# Designing an antibody Fv against CheW

The target, a CheW protein from Natrialbaceae: MSTTKQTTDDLRTNVLEFALGENRYCVDIGYIAEIVDTADLTAVPNTADHVEGVMDLRGETTKIVNLRKIFGEDDGETLGSRIIVFKRKQDSKERIGWLADEVNQVREIQLQEVDTSVEGDGIAGVIRRDDDFVLWINPTDVRV

The starting binder: VH: DVQLQESGPSLVKPSQTLSLTCSVTGDSITRRSWSWIRKFPGNRLEYMGYVRIPRIKAYNPSLKSRISITRDTSKNQYYLDLNSVTTEDTATYYCANRKLDYWGQGTLVTVSA VL: DIVLTQSPATLSVTPGNSVSLSCRASQSVEKFLHWYQQKSHESPRLLIKFASELESGIPSRFSGSGSGTDFTLSINSVETEDFGMYFCQQSLRVLLTFGGGTKLEIK

Modelled complex:
């Protein structure tokens, strides 16, 4: 009988914080397969501008996406030093990785501290951190 | 040093759209989040909303059906559009960064027939 | 919305005297409460951030205190340049709100 569906009792989750320039972001660690250093990418012709190339990781082709270009924040020519590699979705043939300038720490957040008044595709909400906000992104909703 | 300057009409007729521009110098608008605030006669301040880079926007619920805040990174500008104005929208309009430590000088907009 | 209620609405003071301005929040804003001054024909100027941190360049006669729901801005020995409007503002949530303001005027 008693299902495990909770509306108020399961109020915490763990997120990985990362940075693009001075902007701070986070994503639920449950989506993350691994974090690697940026290496030589194989350019792929006829792909969207935000696709910087592909990388082979343990026999799987991983498409490397530049979030700065997706967010309209691209201000330079230097690629980020790290790649956040996501778990492959059940119905997808390829894995996705995001370039990041810094990968910071895993943090536990309480869902009640999330400000959901913010709108945007891929936005789960924002979290108050000291004198700034961290943008919580749902990677399954970011178009690649 | 970051500086902000509002521009746009000083008089708008009821039912029209109020459109204002904020020009930013001394920094790229891609590095910060940007807000619009207004001060009514009688000195009440109202936070209207902001646009964040990336693609994040938040609007005051009282304005949500009428307001749009957008930006143009090539011009280093961001914009306020407020539709269907009434005389109750007469106010001094300020652009500012999200933390509200940089403000424009303000521009008075009167809504009058 | 988090409502901020400022009191008094108007405060008349002789220069040299000290005053305190009140801001009460409808729910806890922790320490995410800031104070602004706005003189006639000027833009608002940040005075105090995070309830009690004096902004760089602001005279030390200004101070702030409080946390949660009750906050105070204090001005020791008011100077003639201090007359104008004072607003509190919360930043706990992305959608910022302001108090109704306190007008500080010469007695």
């Amino acid at each position: 009988m008693s299902t495990t569906k909770q509306t108020t009792d399961d109020l915490r989750t763990n997120v990985l914080e990362f940075a693009l320039g001075e902007n701070r972001y986070c994503v639920d660690i449950g989506y993350i397969a691994e974090i690697v250093d940026t290496a030589d990418l194989t350019a792929v012709p006829n792909t969207a501008d935000h696709v910087e190339g592909v990388m082979d990781l343990r026999g799987e082709t991983t498409k490397i996406v530049n979030l700065r270009k997706i967010f309209g924040e691209d201000d330079g020519e230097t690629l980020g030093s790290r790649i956040i590699v996501f778990k492959r979705k059940q119905d997808s043939k390829e894995r996705i990785g995001w370039l990041a300038d810094e990968v910071n720490q895993v943090r536990e957040i309480q869902l009640q501290e999330v400000d959901t008044s913010v709108e945007g595709d891929g936005i789960a909400g924002v979290i108050r951190r000291d004198d700034d906000f961290v943008l919580w992104i749902n990677p399954t909703d970011v178009r690649v | 040093d970051v500086q902000l300057q509002e521009s746009g009409p000083s008089l708008v007729k009821p039912s029209q759209t109020l459109s204002l521009t904020c020009s930013v110098t001394g920094d790229s608008i891609t590095r910060r989040s940007w807000s619009w605030i207004r001060k009514f006669p009688g000195n009440r301040l109202e936070y209207m909303g902001y646009v964040r880079i990336p693609r994040i926007k938040a609007y005051n619920p009282s304005l949500k059906s009428r307001i749009s805040i957008t930006r143009d990174t090539s011009k280093n500008q961001y914009y306020l559009d407020l539709n269907s104005v009434t005389t109750e929208d007469t106010a001094t309009y300020y652009c500012a960064n999200r933390k509200l430590d940089y403000w424009g000088q303000g521009t008075l907009v009167t809504v009058s027939a | 919305d988090i409502v901020l209620t400022q009191s008094p609405a108007t405060l008349s003071v002789t220069p040299g005297n000290s005053v305190s301005l009140s801001c009460r929040a409808s729910q806890s804003v922790e320490k995410f409460l800031h104070w602004y001054q706005q003189k006639s024909h000027e833009s608002p100027r940040l005075l105090i951030k995070f309830a009690s941190e004096l902004e760089s360049g602001i005279p030390s006669r200004f101070s702030g205190s409080g946390s949660g729901t009750d906050f105070t801005l204090s001005i020791n020995s008011v100077e003639t340049e201090d007359f104008g409007m004072y607003f509190c503002q919360q930043s706990l949530r992305v959608l910022l709100t302001f108090g109704g303001g306190t007008k500080l005027e010469i007695k």

Residues are numbered sequentially along each chain, with HC and LC marking the binder's heavy and light chains.

The site combines acidic loops around target E73, E119 and D130 with hydrophobic residues such as target F71, V118 and F133. HC CDR-H2 faces target F71 and E119, while LC CDR-L1 and CDR-L3 lie near target R128.

All structures and binding effects here come from computer prediction, not laboratory tests. Each trial edits the template, meaning the best design so far.

## The light-chain loops

LC F32 rests against target R128 and D130. LC V94 touches target D115, V118, V126 and F133, and its backbone hydrogen-bonds to D115. Would you expect LC F32R/V94L to destabilise the complex?

Yes, the complex is predicted to be greatly destabilised. No reliable pose emerges. Arginine might repel target R128 and leucine might crowd its neighbours, but the two effects cannot be separated.

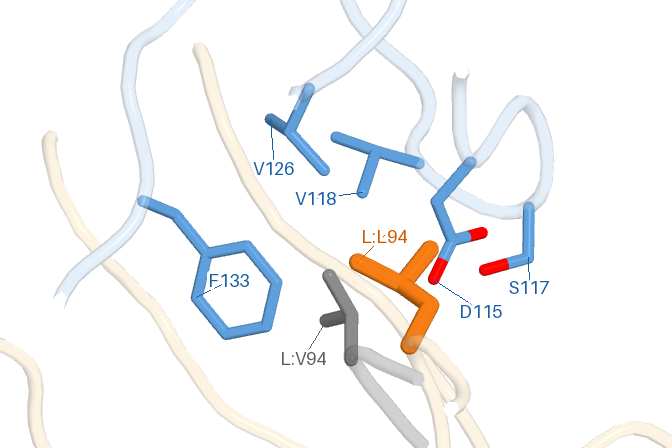
LC V94L, overlaid on the template's pose near target D115, V126 and F133, with the old side chain gray, the new one orange and target residues blue. Throughout, dashed lines are the polar contacts of just the one model drawn; a bond that most other predictions lack is treated as absent in the text.

Beside LC V94 and its largely hydrophobic patch, LC L95 touches target S117. Can you tell whether LC V94T/L95I compromises binding?

Yes, predicted binding is severely compromised, and the binder's placement becomes uncertain. Threonine adds polarity and isoleucine branches close to the backbone, so either could upset a snug fit.

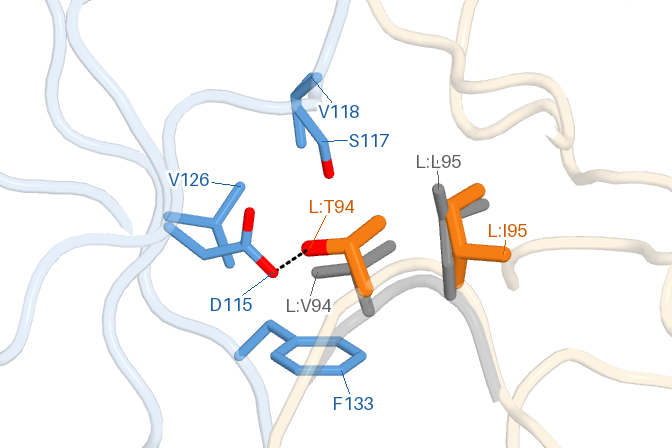
LC V94T/L95I with target D115, S117, V118, V126 and F133.

LC F32 still lies against target R128 and D130, and LC L95 against target S117. How does LC F32H/L95W change binding?

It sharply erodes predicted binding, leaving no trustworthy pose. The smaller, more polar histidine or the bulky tryptophan could be responsible.

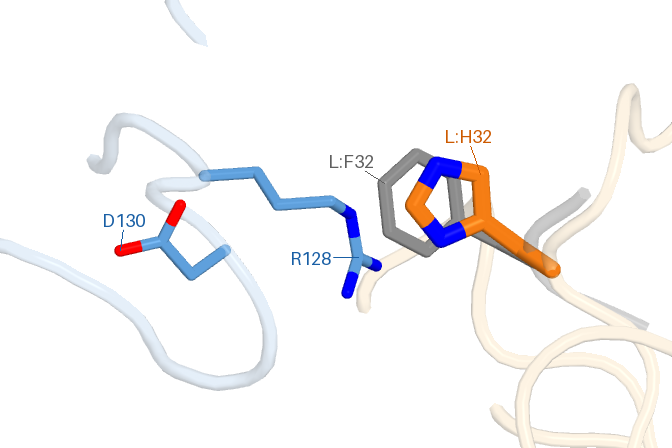
LC F32H beside target R128 and D130.

## The heavy-chain loops and their light-chain neighbours

HC R31 forms a salt bridge with target E22, and HC I56 nestles against target I123 and L135. Which direction does binding move with HC R31Q/I56L?

Downward, in the prediction. The pose is too uncertain to read. Glutamine gives up a charge and leucine reshapes a hydrophobic contact, but neither is tested alone.

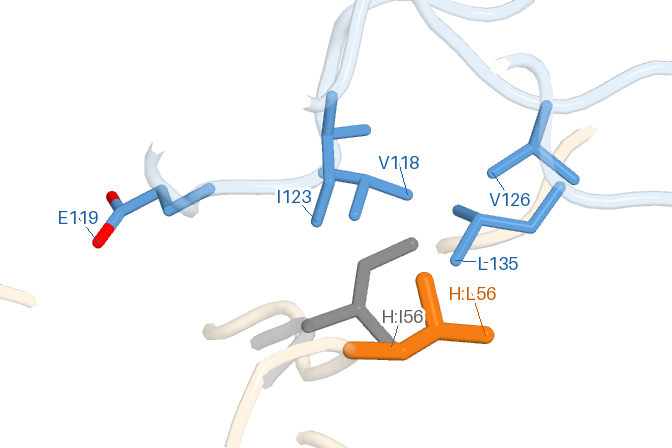
HC I56L near target V118, I123 and L135.

HC P54 grazes target F71, while LC L95 meets target S117. If HC P54V and LC L95F went into the binder, would the complex be more or less stable?

Much less stable, by prediction, with no dependable pose. Every variant replacing LC L95 has fared badly, which suggests that leucine fits best, although each carries another edit.

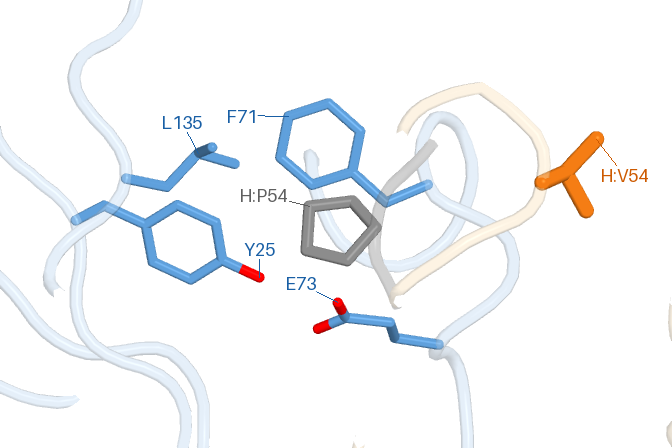
HC P54V, overlaid on the template's pose near target Y25, F71 and E73.

HC I53 leans on target E73. Is HC I53G harmful or helpful?

Helpful, the model suggests, and the edit enters the template. HC G53 only brushes target F71, while HC I56 trades target L135 for F71. Removing a greasy side chain from beside a carboxylate, or adding flexibility, may let the loop settle.

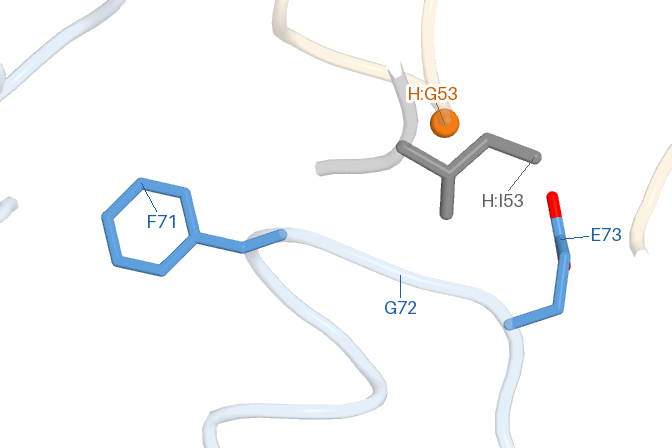
HC I53G with target F71, G72 and E73.

The ring of LC F32 covers target R128 and D130. Would you expect LC F32E to destabilise the complex?

Yes, the complex is likely destabilised. Glutamate keeps contact with target R128 but not D130, and LC S91 loses its backbone hydrogen bond to R128, though HC I56 regains target L135. The nearby target aspartates may repel the new charge, which also lacks the ring's flat surface.

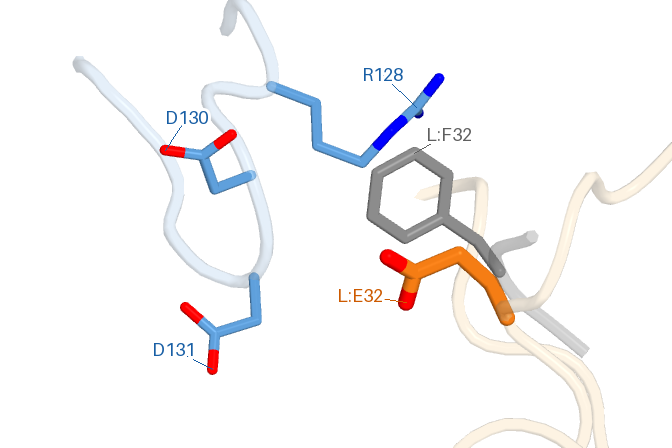
LC F32E beside target R128, D130 and D131.

HC P54 now sits against target G72. Would you say HC P54I compromises binding?

No, predicted binding is about intact, and the template is unchanged. HC I54 makes a backbone hydrogen bond with target F71, and HC I56 reaches target L135. However, HC R52 leaves target N23 and LC V94 leaves target V126, so gains and losses may cancel.

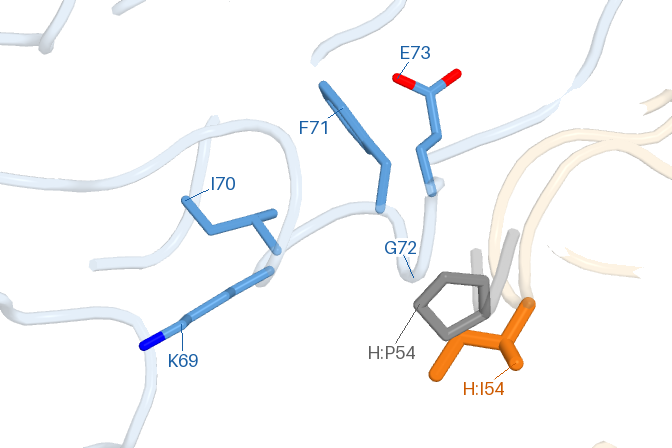
HC P54I near target I70, F71 and G72.

HC A58 abuts target V118, and LC F32 lies on target R128 and D130. Briefly, how does combining HC A58L with LC F32E change binding?

It erodes predicted binding heavily, and no convincing pose remains. The drop exceeds that of LC F32E alone, suggesting that leucine is too large beside target V118.

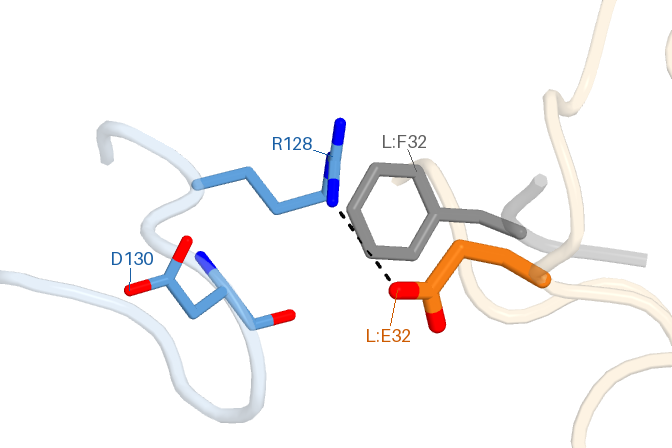
LC F32E with target R128 and D130.

HC R55 currently contacts target I70, and LC F50 contacts target D131. Which way does binding move with HC R55S and LC F50S?

Upward, as modelled, and both edits are carried forward. HC S55 skims target E119 and G120, LC S50 has no lasting contact, and HC R31 gains a salt bridge with target D75. Trimming bulk may ease the fit, but neither edit can be credited individually.

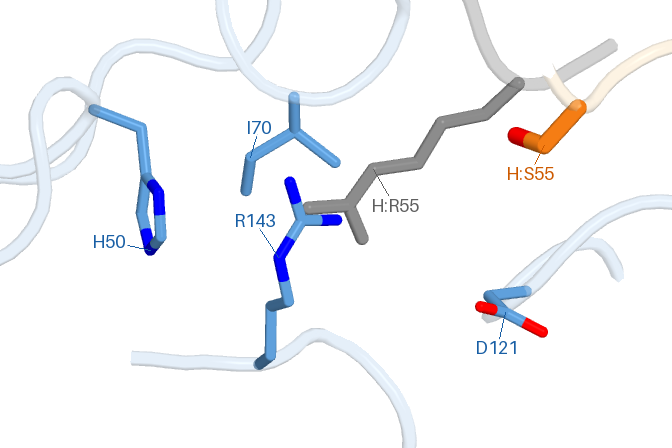
HC R55S amid target H50, I70, D121 and R143.

HC R31 now pairs with target D75. With HC R31S, would the complex be more or less stable?

About equally stable, the model predicts, so arginine stays. Serine makes no persistent contact, while LC R93 picks up target D115. The salt bridge apparently contributes little, perhaps because water competes for it.

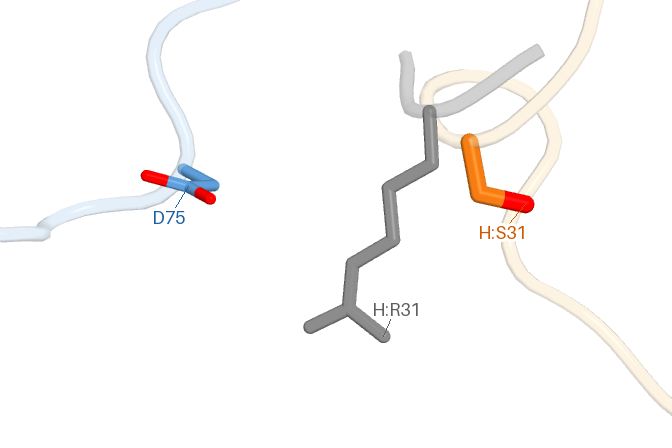
HC R31S near target D75.

## CDR-H2 and the target's glutamates

HC K57 shares a backbone-to-backbone hydrogen bond with target E119. Is HC K57Y harmful or helpful?

Neither, going by the prediction, and lysine is kept. Tyrosine preserves the backbone bond and adds hydrogen bonding and packing with target E119. The backbone probably does the important work here.

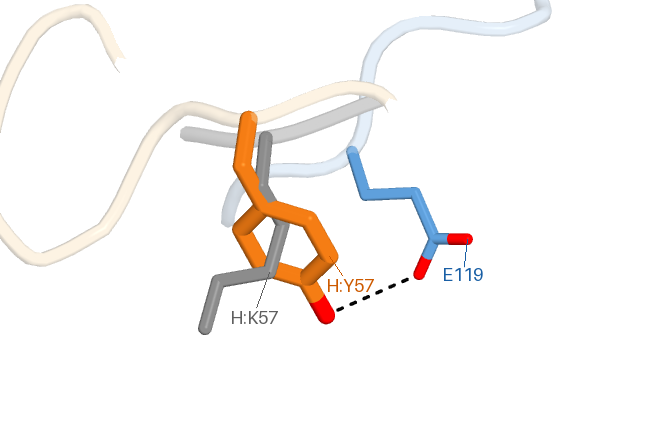
HC K57Y beside target E119.

HC R52 hydrogen-bonds to target N23 and lies against target E73, forming a salt bridge. Would you expect HC R52Q to destabilise the complex?

No, the complex is likely stabilised, and glutamine joins the template. It hydrogen-bonds to target Y25 and E73. Elsewhere, HC I56 regains target L135, HC K99 forms a salt bridge with target D132, and LC F32 reaches target R129. A shorter polar side chain may let the whole binder seat better.

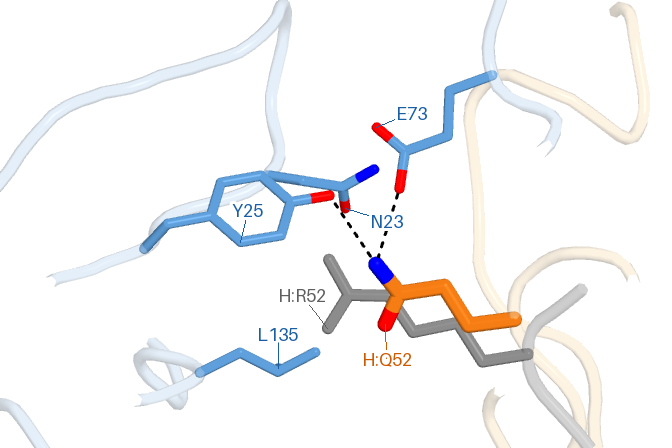
HC R52Q with target N23, Y25, E73 and L135.

## Around target R128, F133 and F71

LC F32 now spans target R128, R129 and D130. Can you tell whether LC F32I compromises binding?

Yes, predicted binding is badly compromised. Isoleucine touches only target R128, and LC S91 loses a hydrogen bond to that residue. New contacts, HC P54 with target G72 and HC R98 with target F133, do not compensate. Hydrophobicity alone seems insufficient, and phenylalanine's broad ring probably matters.

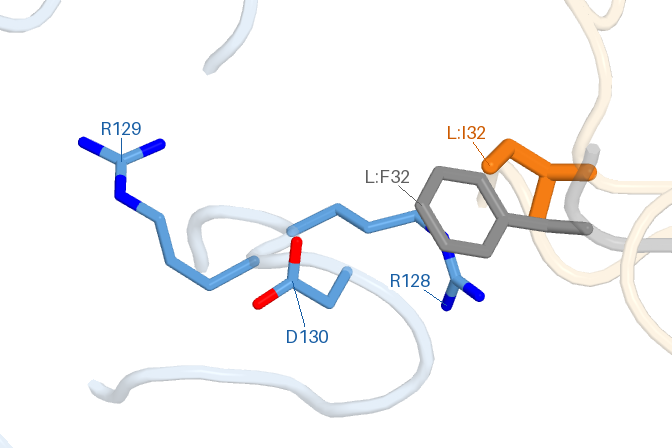
LC F32I beside target R128, R129 and D130.

HC P54 lightly touches target I70, F71 and G72, while LC L96 has no stable contact. How do HC P54A and LC L96Y together change binding?

They boost predicted binding, and both are kept. HC A54 makes a backbone hydrogen bond with target F71, and LC Y96 meets target F133. HC K64 loses its salt bridge with target E119, and LC V94 stops packing against target D115. HC P54I made the same backbone bond without a net gain, so the benefit may come from alanine's smaller size, the new aromatic contact or both.

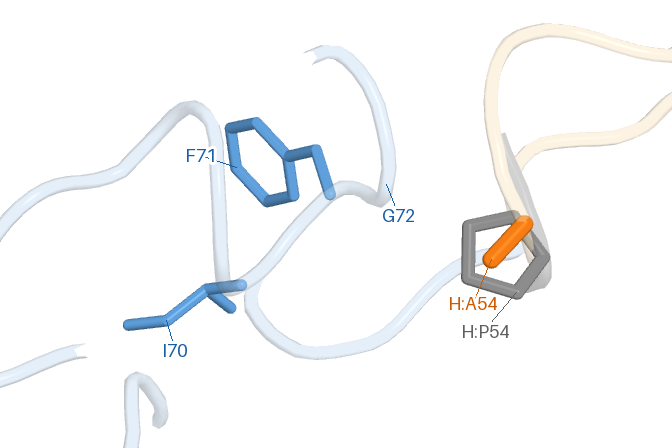
HC P54A near target I70, F71 and G72.

## What this target wants

The best design carries HC R52Q/I53G/P54A/R55S and LC F50S/L96Y. It has a confidently modelled interface and is predicted to bind far better than the starting binder.

Its sequence: VH: DVQLQESGPSLVKPSQTLSLTCSVTGDSITRRSWSWIRKFPGNRLEYMGYVQGASIKAYNPSLKSRISITRDTSKNQYYLDLNSVTTEDTATYYCANRKLDYWGQGTLVTVSA VL: DIVLTQSPATLSVTPGNSVSLSCRASQSVEKFLHWYQQKSHESPRLLIKSASELESGIPSRFSGSGSGTDFTLSINSVETEDFGMYFCQQSLRVLYTFGGGTKLEIK

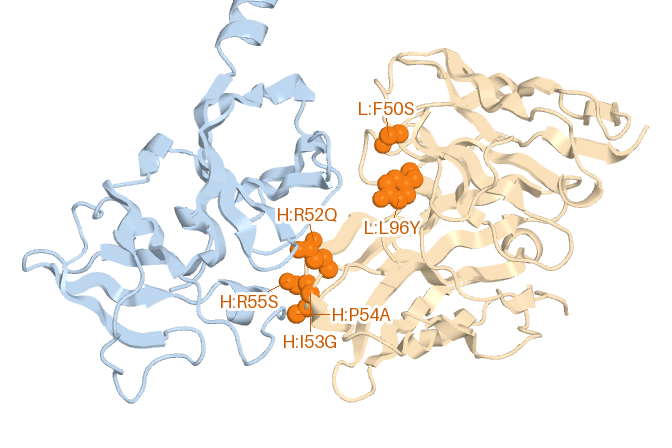
The final complex, with the target pale blue, the binder pale orange and side chains that differ from the start as orange spheres.

The predictions favor a compact CDR-H2, with neutral, polar glutamine at HC 52 for target Y25 and E73, and small residues at HC 53–55. HC I56 supplies hydrophobic packing against target F71, I123 and L135, and HC A58 appears to need to stay small beside target V118. HC 54 and 57 bond through their backbones. The positive HC R98 and K99 pair with target D132, though neither was varied.

On the light chain, the predictions favor phenylalanine at LC 32, over target R128–D130, with LC S91 hydrogen-bonding to R128. Evidence from paired edits also supports keeping LC V94 and L95, and placing tyrosine at LC 96 against target F133.

They argue against charged or aliphatic replacements at LC 32, extra bulk at HC 58, and reshaping LC 94–95. Although the site is acidic, no salt bridge should be assumed essential: removing the one at HC 31 changes little, and replacing arginine with glutamine at HC 52 improves predicted binding.